The target was a probable CcdB protein from Betaproteobacteria: MCTLSIPRPGEVVKAWMPETEEVCSPGRKFRPVFVVATDDRNGRTEVLCVYGTSQHIDRIGRGEFVVSCSDLPLEKPTKFSFRKMFWLPLDKTYFTDYEQQVSFGNLPVKYRRMLAFAAKEAGLG

The starting binder was a nanobody (VHH) of 122 residues: QVQLQESGGGLVQAGGSLRLSCAASGTDLSLSETGWYRQAPGKERELVASIFVLDTTKYADSVKGRFTISRDNAKNTVYLQMNSLKPEDTAVYYCAVLELQDILFGDNERYWGQGTQVTVSS

In silico complex, binder last:
């Protein structure tokens, strides 16, 4: 069995990310997630992921930012929310579809200020 | 402009306890990786403990079970509770902060405090 590639901070990948932090199993959609960190936790590698959606991208709430599909090879513009951020196990059930990992690459540096602002908005929780 | 103020160091007998504080201004510690580092004479600076978003913590093996890092977001302050101190814990302890955006874009330049001396006598 091949070892999964470890995503890097700032990378956008796909994962079966659940809707809430209380979930003990993968979510129902293989969706873009923004990677914040990785760490060895609970005897395994885990990835701190920010939830992404292509819905309602024209409504940017507290702690959210939008990435254009001209800047990463996303199928649609995607909105990420620092208010939905969970550790996920780096394993095939969370990070593969048909045993394949998907990466869209690292967020371009032009997003630095937008990302910092969105993160600051969320951190007051 | 980020400023870090450490306090709480001093002289203590082996087996004793100290609590270090790192108060920050110009940055929000809840969205940063804040760490305590220590440097003994003739040795390289080493990570002792760090705290990150969602209160995720890491500890050096040499301090696990004895030291606890914590954060008070209302005071924008990070603490290091040091229990069961040993002479080998003697060092200058530094607070360091790496902001989230710097982590995400690969900047490794931390903001550092001036350090506080911890001396553990036999």
């Amino acid at each position: 069995m091949c070892t999964l590639s470890i995503p890097r901070p700032g990378e956008v990948v796909k994962a079966w990310m659940p809707e809430t932090e209380e979930v003990c199993s993968p979510g129902r959609k293989f969706r873009p997630v923004f990677v914040v960190a990785t760490d060895d936790r609970n005897g395994r590698t885990e990835v701190l992921c920010v939830y992404g959606t292509s819905q309602h991208i024209d409504r940017i709430g507290r702690g959210e930012f939008v990435v254009s599909c001209s800047d990463l090879p996303l199928e649609k513009p995607t909105k990420f929310s620092f208010r939905k951020m969970f550790w996920l196990p780096l394993d095939k059930t969370y990070f593969t579809d048909y045993e394949q990992q998907v990466s869209f690459g690292n967020l371009p540096v032009k997003y630095r200020r937008m990302l910092a602002f969105a993160a600051k908005e969320a951190g007051l929780g | 402009q980020v400023q870090l103020q450490e306090s709480g160091g001093g002289l203590v007998q082996a087996g004793g306890s100290l609590r270090l504080s790192c108060a920050a201004s110009g940055t929000d510690l809840s969205l940063s990786e804040t760490g305590w580092y220590r440097q003994a004479p003739g040795k390289e600076r080493e990570l002792v403990a760090s705290i990150f978003v969602l209160d995720t913590t890491k500890y050096a093996d040499s301090v696990k079970g004895r030291f606890t890092i914590s954060r008070d977001n209302a005071k924008n302050t990070v603490y290091l509770q040091m229990n069961s101190l040993k002479p080998e814990d003697t060092a200058v302890y530094y607070c360091a902060v790496l902001e989230l955006q710097d982590i995400l874009f690969g900047d490794n330049e931390r903001y550092w405090g001036q350090g506080t001396q911890v001396t553990v006598s036999s």

The site combined a helical stretch of the target, including R112, L115, A116, A119 and K120, with strands carrying F34, V36, D39, L48, M85 and W87, and loops around P9, P108 and the chain's end. The nanobody approached it with all three CDR loops, and its residues are numbered sequentially here, not by an antibody scheme. All structures and changes in binding were computed, and none was checked by experiment. Each candidate was made from the best design so far, called the reference, and compared with it.

The first candidate, L31K in CDR1, had a much lower predicted affinity. The binder's L31 had rested against the target's A119, K120 and G123, whereas the lysine variant could not be placed reliably. A positive charge on a small nonpolar surface, next to the target's own lysine, was the likely problem.

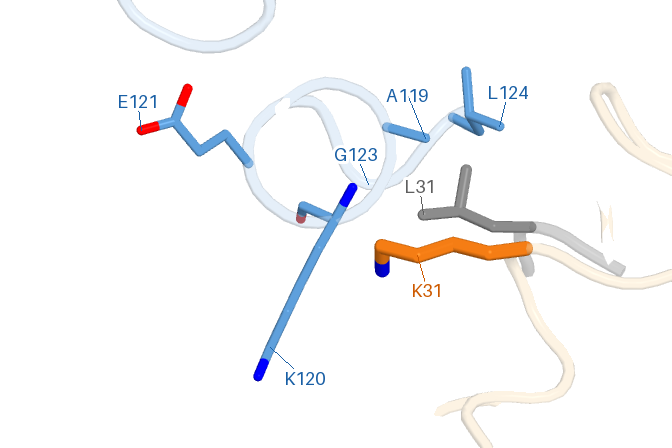
L31K is shown near target A119, K120 and L124, with the old side chain gray, the new one orange and target residues blue. Dashes in these pictures mark polar contacts in a single prediction; the description keeps to bonds found in a majority of the models.

With L54A in CDR2, predicted affinity was essentially unchanged. The leucine had only grazed the target's L48, M85 and W87, so it probably had little to lose. Alanine settled against W87, while the binder's V53 lost contact with target M85 and its K58 lost a salt bridge to target D39.

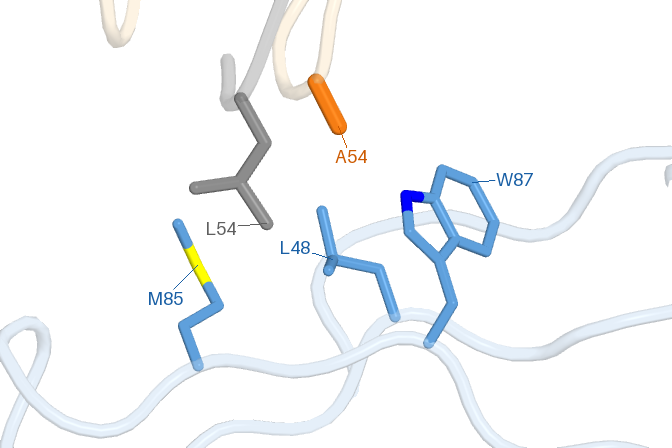
L54A is shown with target L48, M85 and W87.

T56S, also in CDR2, left predicted affinity about the same. Threonine had both touched and hydrogen-bonded to the target's W87, while serine merely brushed D39, R41 and W87. The threonine's interactions apparently contributed little.

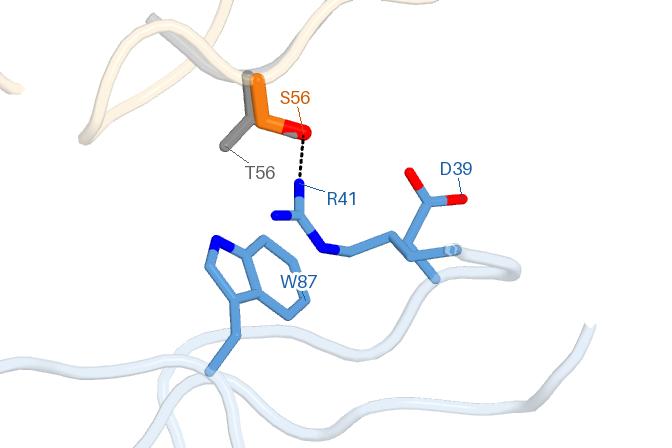
T56S is shown beside target D39, R41 and W87.

Combining D28T and L31M in CDR1 with L104D in CDR3 made predicted affinity far lower and left no dependable model of the complex. D28 had been at the fringe, near target G123 and L124, and L31 had lain along the helix. L104 had covered the target's P9, F34, V36 and L115. Burying aspartate among those nonpolar residues was a plausible cause, but the mutations were not tested separately.

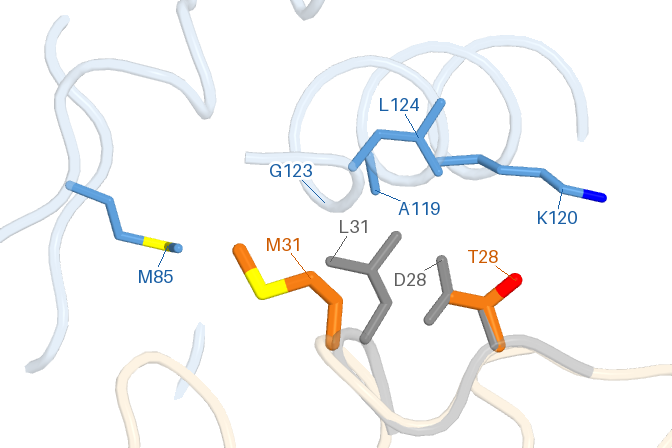
L31M and D28T are overlaid on the earlier design's pose, near target A119, K120, G123 and L124.

Predicted affinity was lower for F52Y in CDR2. Phenylalanine had sat against the target's V36 and A37, and tyrosine kept A37 while hydrogen-bonding to the backbone of V36. Elsewhere, binder V53 traded M85 for V36 and F105 gained P108, but L104 lost V36 and the K58 salt bridge disappeared. The new hydrogen bond seemed not to repay the rearrangement.

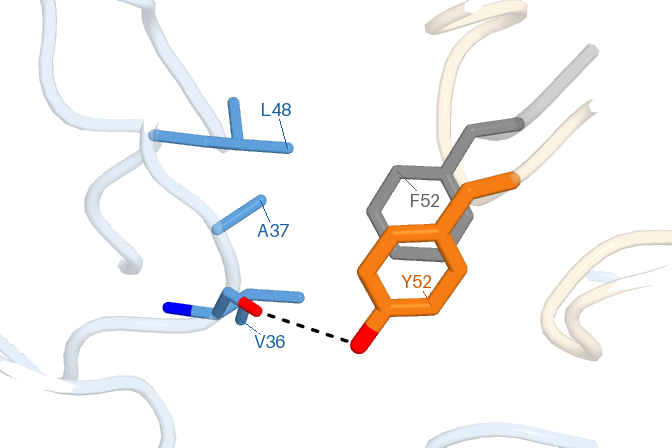
F52Y is shown with target V36, A37 and L48.

L54I gave a higher predicted affinity and became the reference. Where leucine had made only glancing contact, isoleucine fitted against the target's L48 and M85, and its backbone hydrogen-bonded to that of L124. The binder's S30 formed a backbone hydrogen bond with target G125, and its L31 and V53 both reached L124, although V53 let go of M85. Isoleucine branches closer to the backbone than leucine, which may have shaped the loop to receive the end of the target chain.

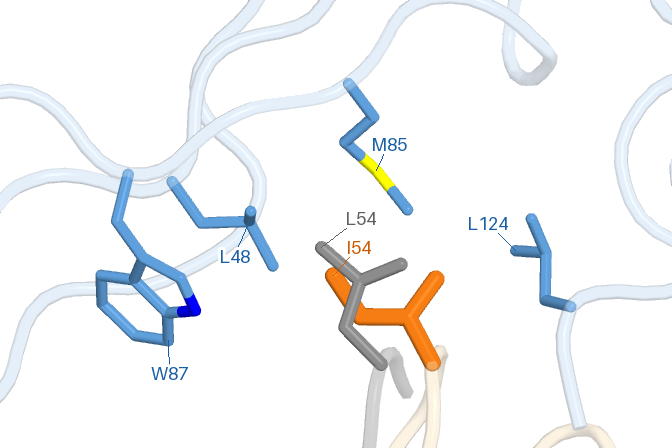
L54I is shown among target L48, M85, W87 and L124.

The CDR3 mutation I103E sharply lowered predicted affinity. Isoleucine had leaned on the target's P9, and with glutamate the binding arrangement became uncertain. A proline ring offers nothing to compensate a charge, so the position probably needed its nonpolar character.

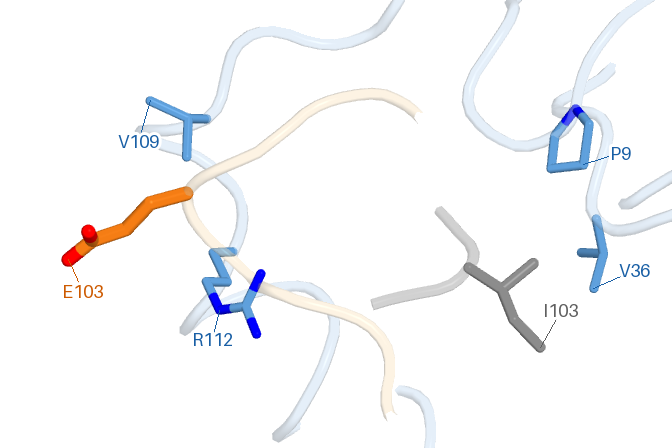
I103E is overlaid on the earlier design's pose, with target P9, V36, V109 and R112.

Next door, D102N made no appreciable difference to predicted affinity. The aspartate's salt bridge to target R112 became a hydrogen bond from asparagine, suggesting that a neutral polar partner served this arginine about as well.

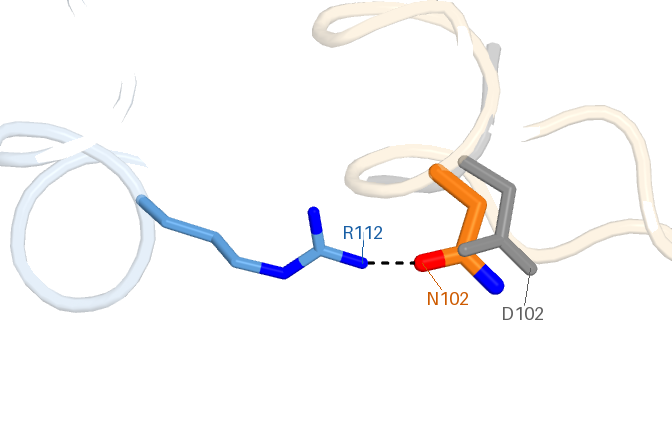
D102N is shown facing target R112.

A candidate carrying L31F, D55N and F105R had a far lower predicted affinity, and no convincing complex emerged. L31 had contacted the target's A119, K120 and L124, while D55 in CDR2 had scarcely reached G125. F105 in CDR3 had lain against V109, R112 and L115. Arginine there would bring like charges together, and phenylalanine at 31 might crowd the helix, but neither effect was isolated.

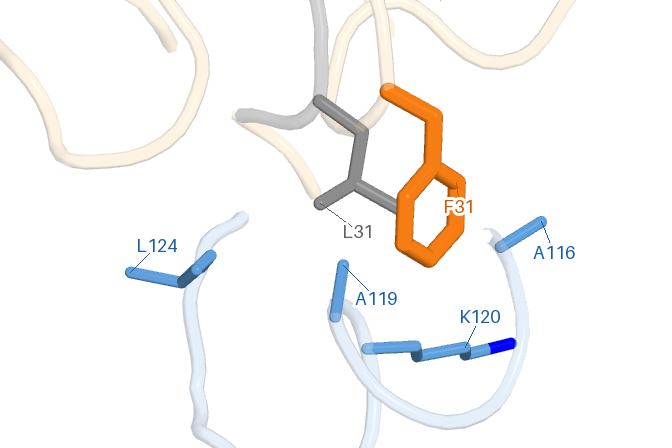
L31F is shown near target A116, A119, K120 and L124.

Predicted affinity was higher with L31I, which joined I54 in the reference. Isoleucine touched the same target residues as leucine, A119, K120 and L124, and the binder's V53 regained M85. These contacts did not fully explain the gain, though a subtly better fit at the same size was possible.

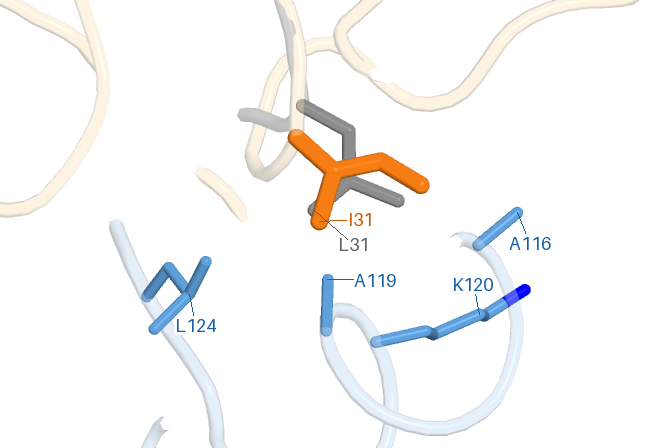
L31I is shown against target A116, A119, K120 and L124.

Together, S30Y, I54W and L104T left predicted affinity much lower, with no trustworthy placement of the nanobody. In the reference, S30 had lightly touched target L124 and G125, I54 had met L48 and bonded to the L124 backbone, and L104 had spanned P9, G10, F34, V36 and L115. Large rings might have crowded the target's tail, or threonine might have covered the nonpolar patch poorly. The blame could not be divided.

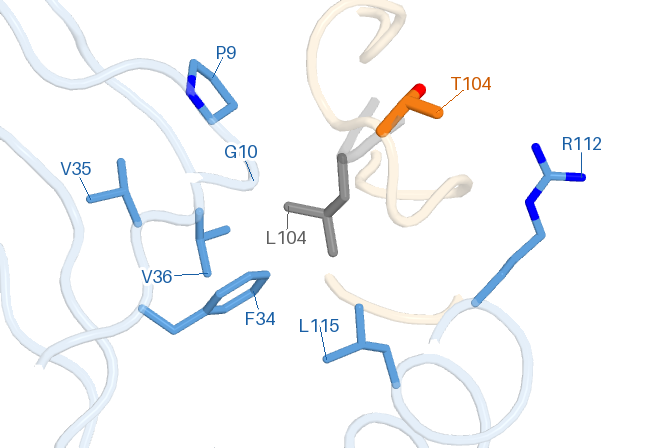
L104T is shown with target P9, G10, F34, V36, R112 and L115.

F105E on its own caused a large drop in predicted affinity. The phenylalanine ring had nestled among the target's P108, V109, R112 and L115, and the glutamate variant found no reliable position. Although glutamate could in principle pair with R112, this location seemed to need a broad nonpolar surface. That would also fit the earlier candidate containing F105R.

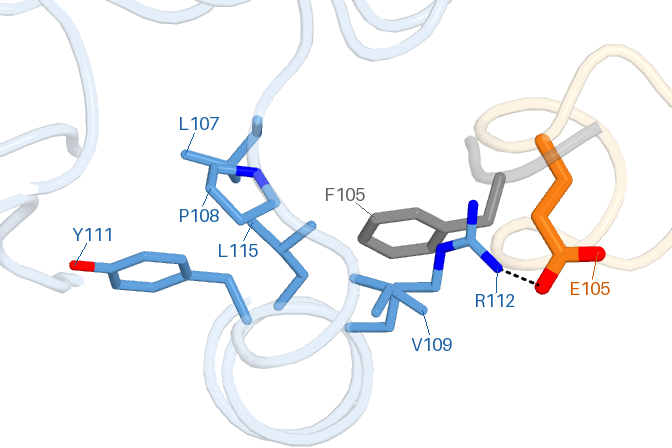
F105E is shown among target P108, V109, R112 and L115.

Predicted affinity was also much lower for L100Q in CDR3, whose complex could not be modelled with confidence. In the reference, leucine had only skimmed the target's V36, A119 and L124, so direct contacts hardly explained the size of the loss. It may have supported the shape of the loop.

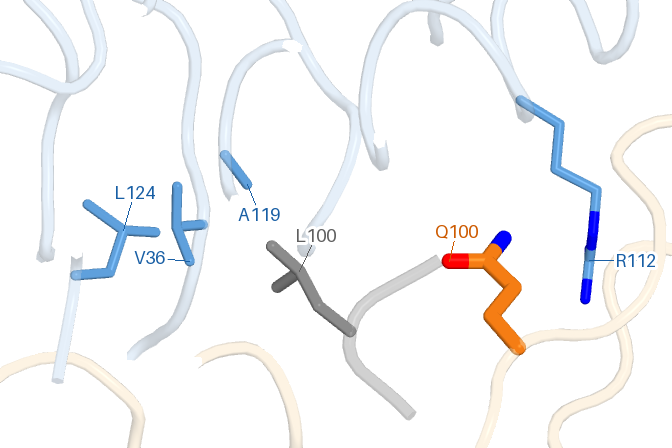
L100Q is overlaid on the earlier design's pose, near target V36, R112, A119 and L124.

R110Y, further along CDR3, left predicted affinity much as it was. Neither arginine nor tyrosine made lasting contact with the target, which probably explained why so different a side chain was tolerated.

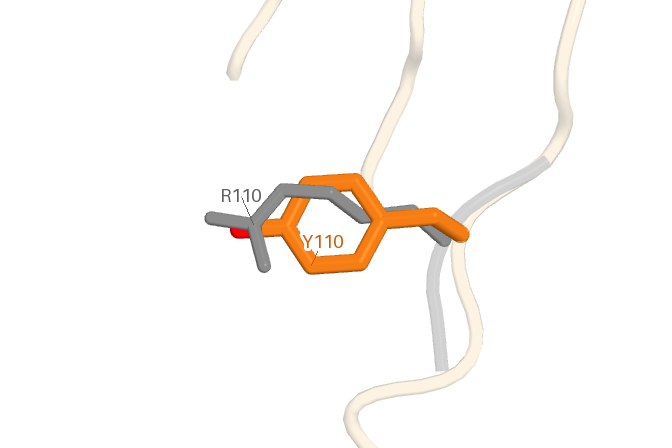
R110Y is shown with no target residue close enough to be drawn.

For D102W, predicted affinity was lower. The salt bridge to target R112 gave way to a faint contact from tryptophan. Set beside D102N, this suggested that the position could give up its charge but still benefited from a compact hydrogen-bond acceptor.

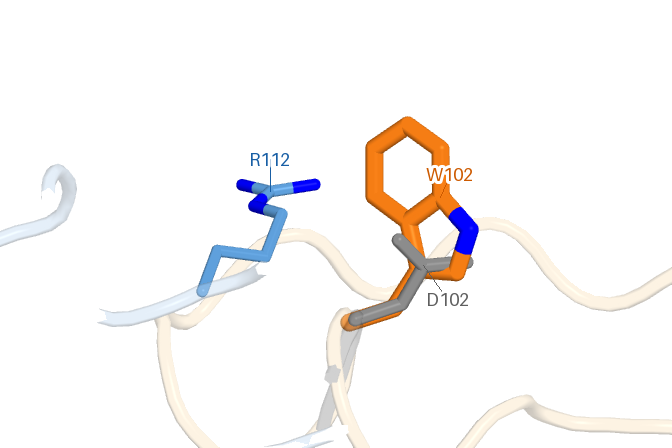
D102W is shown beside target R112.

The combination of V53I and T56I in CDR2 with Q101V in CDR3 had a higher predicted affinity and was carried forward. I53 kept the target's L124 but not M85, and I56 stayed against W87 without threonine's hydrogen bond. V101 retained glutamine's contacts with R112 and A116 and added L115. Meanwhile, binder F52 lost V36 and binder D107 lost its salt bridge to R112. Better nonpolar coverage may have outweighed those losses, but no single mutation could take the credit.

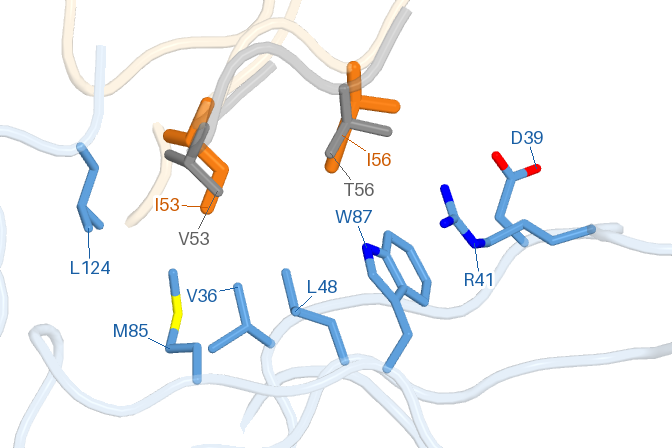
V53I and T56I are shown with target V36, D39, L48, M85, W87 and L124.

That candidate was the best overall. It carried L31I, V53I, L54I, T56I and Q101V, had a confidently modelled interface, and showed a far higher predicted affinity than the starting nanobody.

Its sequence was: QVQLQESGGGLVQAGGSLRLSCAASGTDLSISETGWYRQAPGKERELVASIFIIDITKYADSVKGRFTISRDNAKNTVYLQMNSLKPEDTAVYYCAVLELVDILFGDNERYWGQGTQVTVSS

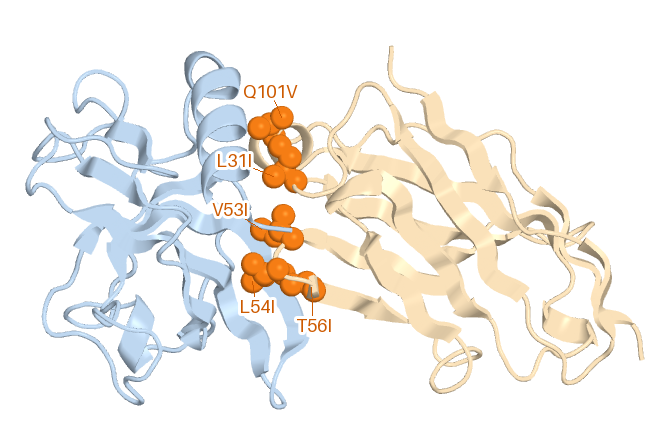
The whole final complex is shown with the target pale blue, the binder pale orange and the side chains that differ from the start as orange spheres.

Against this target, the predictions favored a largely nonpolar interface. In CDR3, that meant I103 on the target's P9, L104 over F34 and V36, and the ring of F105 among P108, V109, R112 and L115, with leucine retained at 100. Isoleucine was preferred to leucine at binder position 31, against A119 and K120, and at 54, against L48 and M85. Branched nonpolar side chains at 53, 56 and 101 were favored as a group, meeting L124, W87 and the helix respectively.

Polar contacts completed the final model. The binder's D28, K58 and D102 formed salt bridges with target K120, D39 and R112, and asparagine was an acceptable alternative at 102. The backbone of the target's last residues, L124 and G125, was held by hydrogen bonds from binder I54 and S30 and from framework R71 and N73.

The predictions disfavored lysine at 31, glutamate at 103 or 105, glutamine at 100, tyrosine at 52 and tryptophan at 102. Polar replacements at 104 also looked risky, although they were tried only alongside other mutations. Overall, the models favored refining the shape of nonpolar side chains and keeping new charges off the surfaces they covered.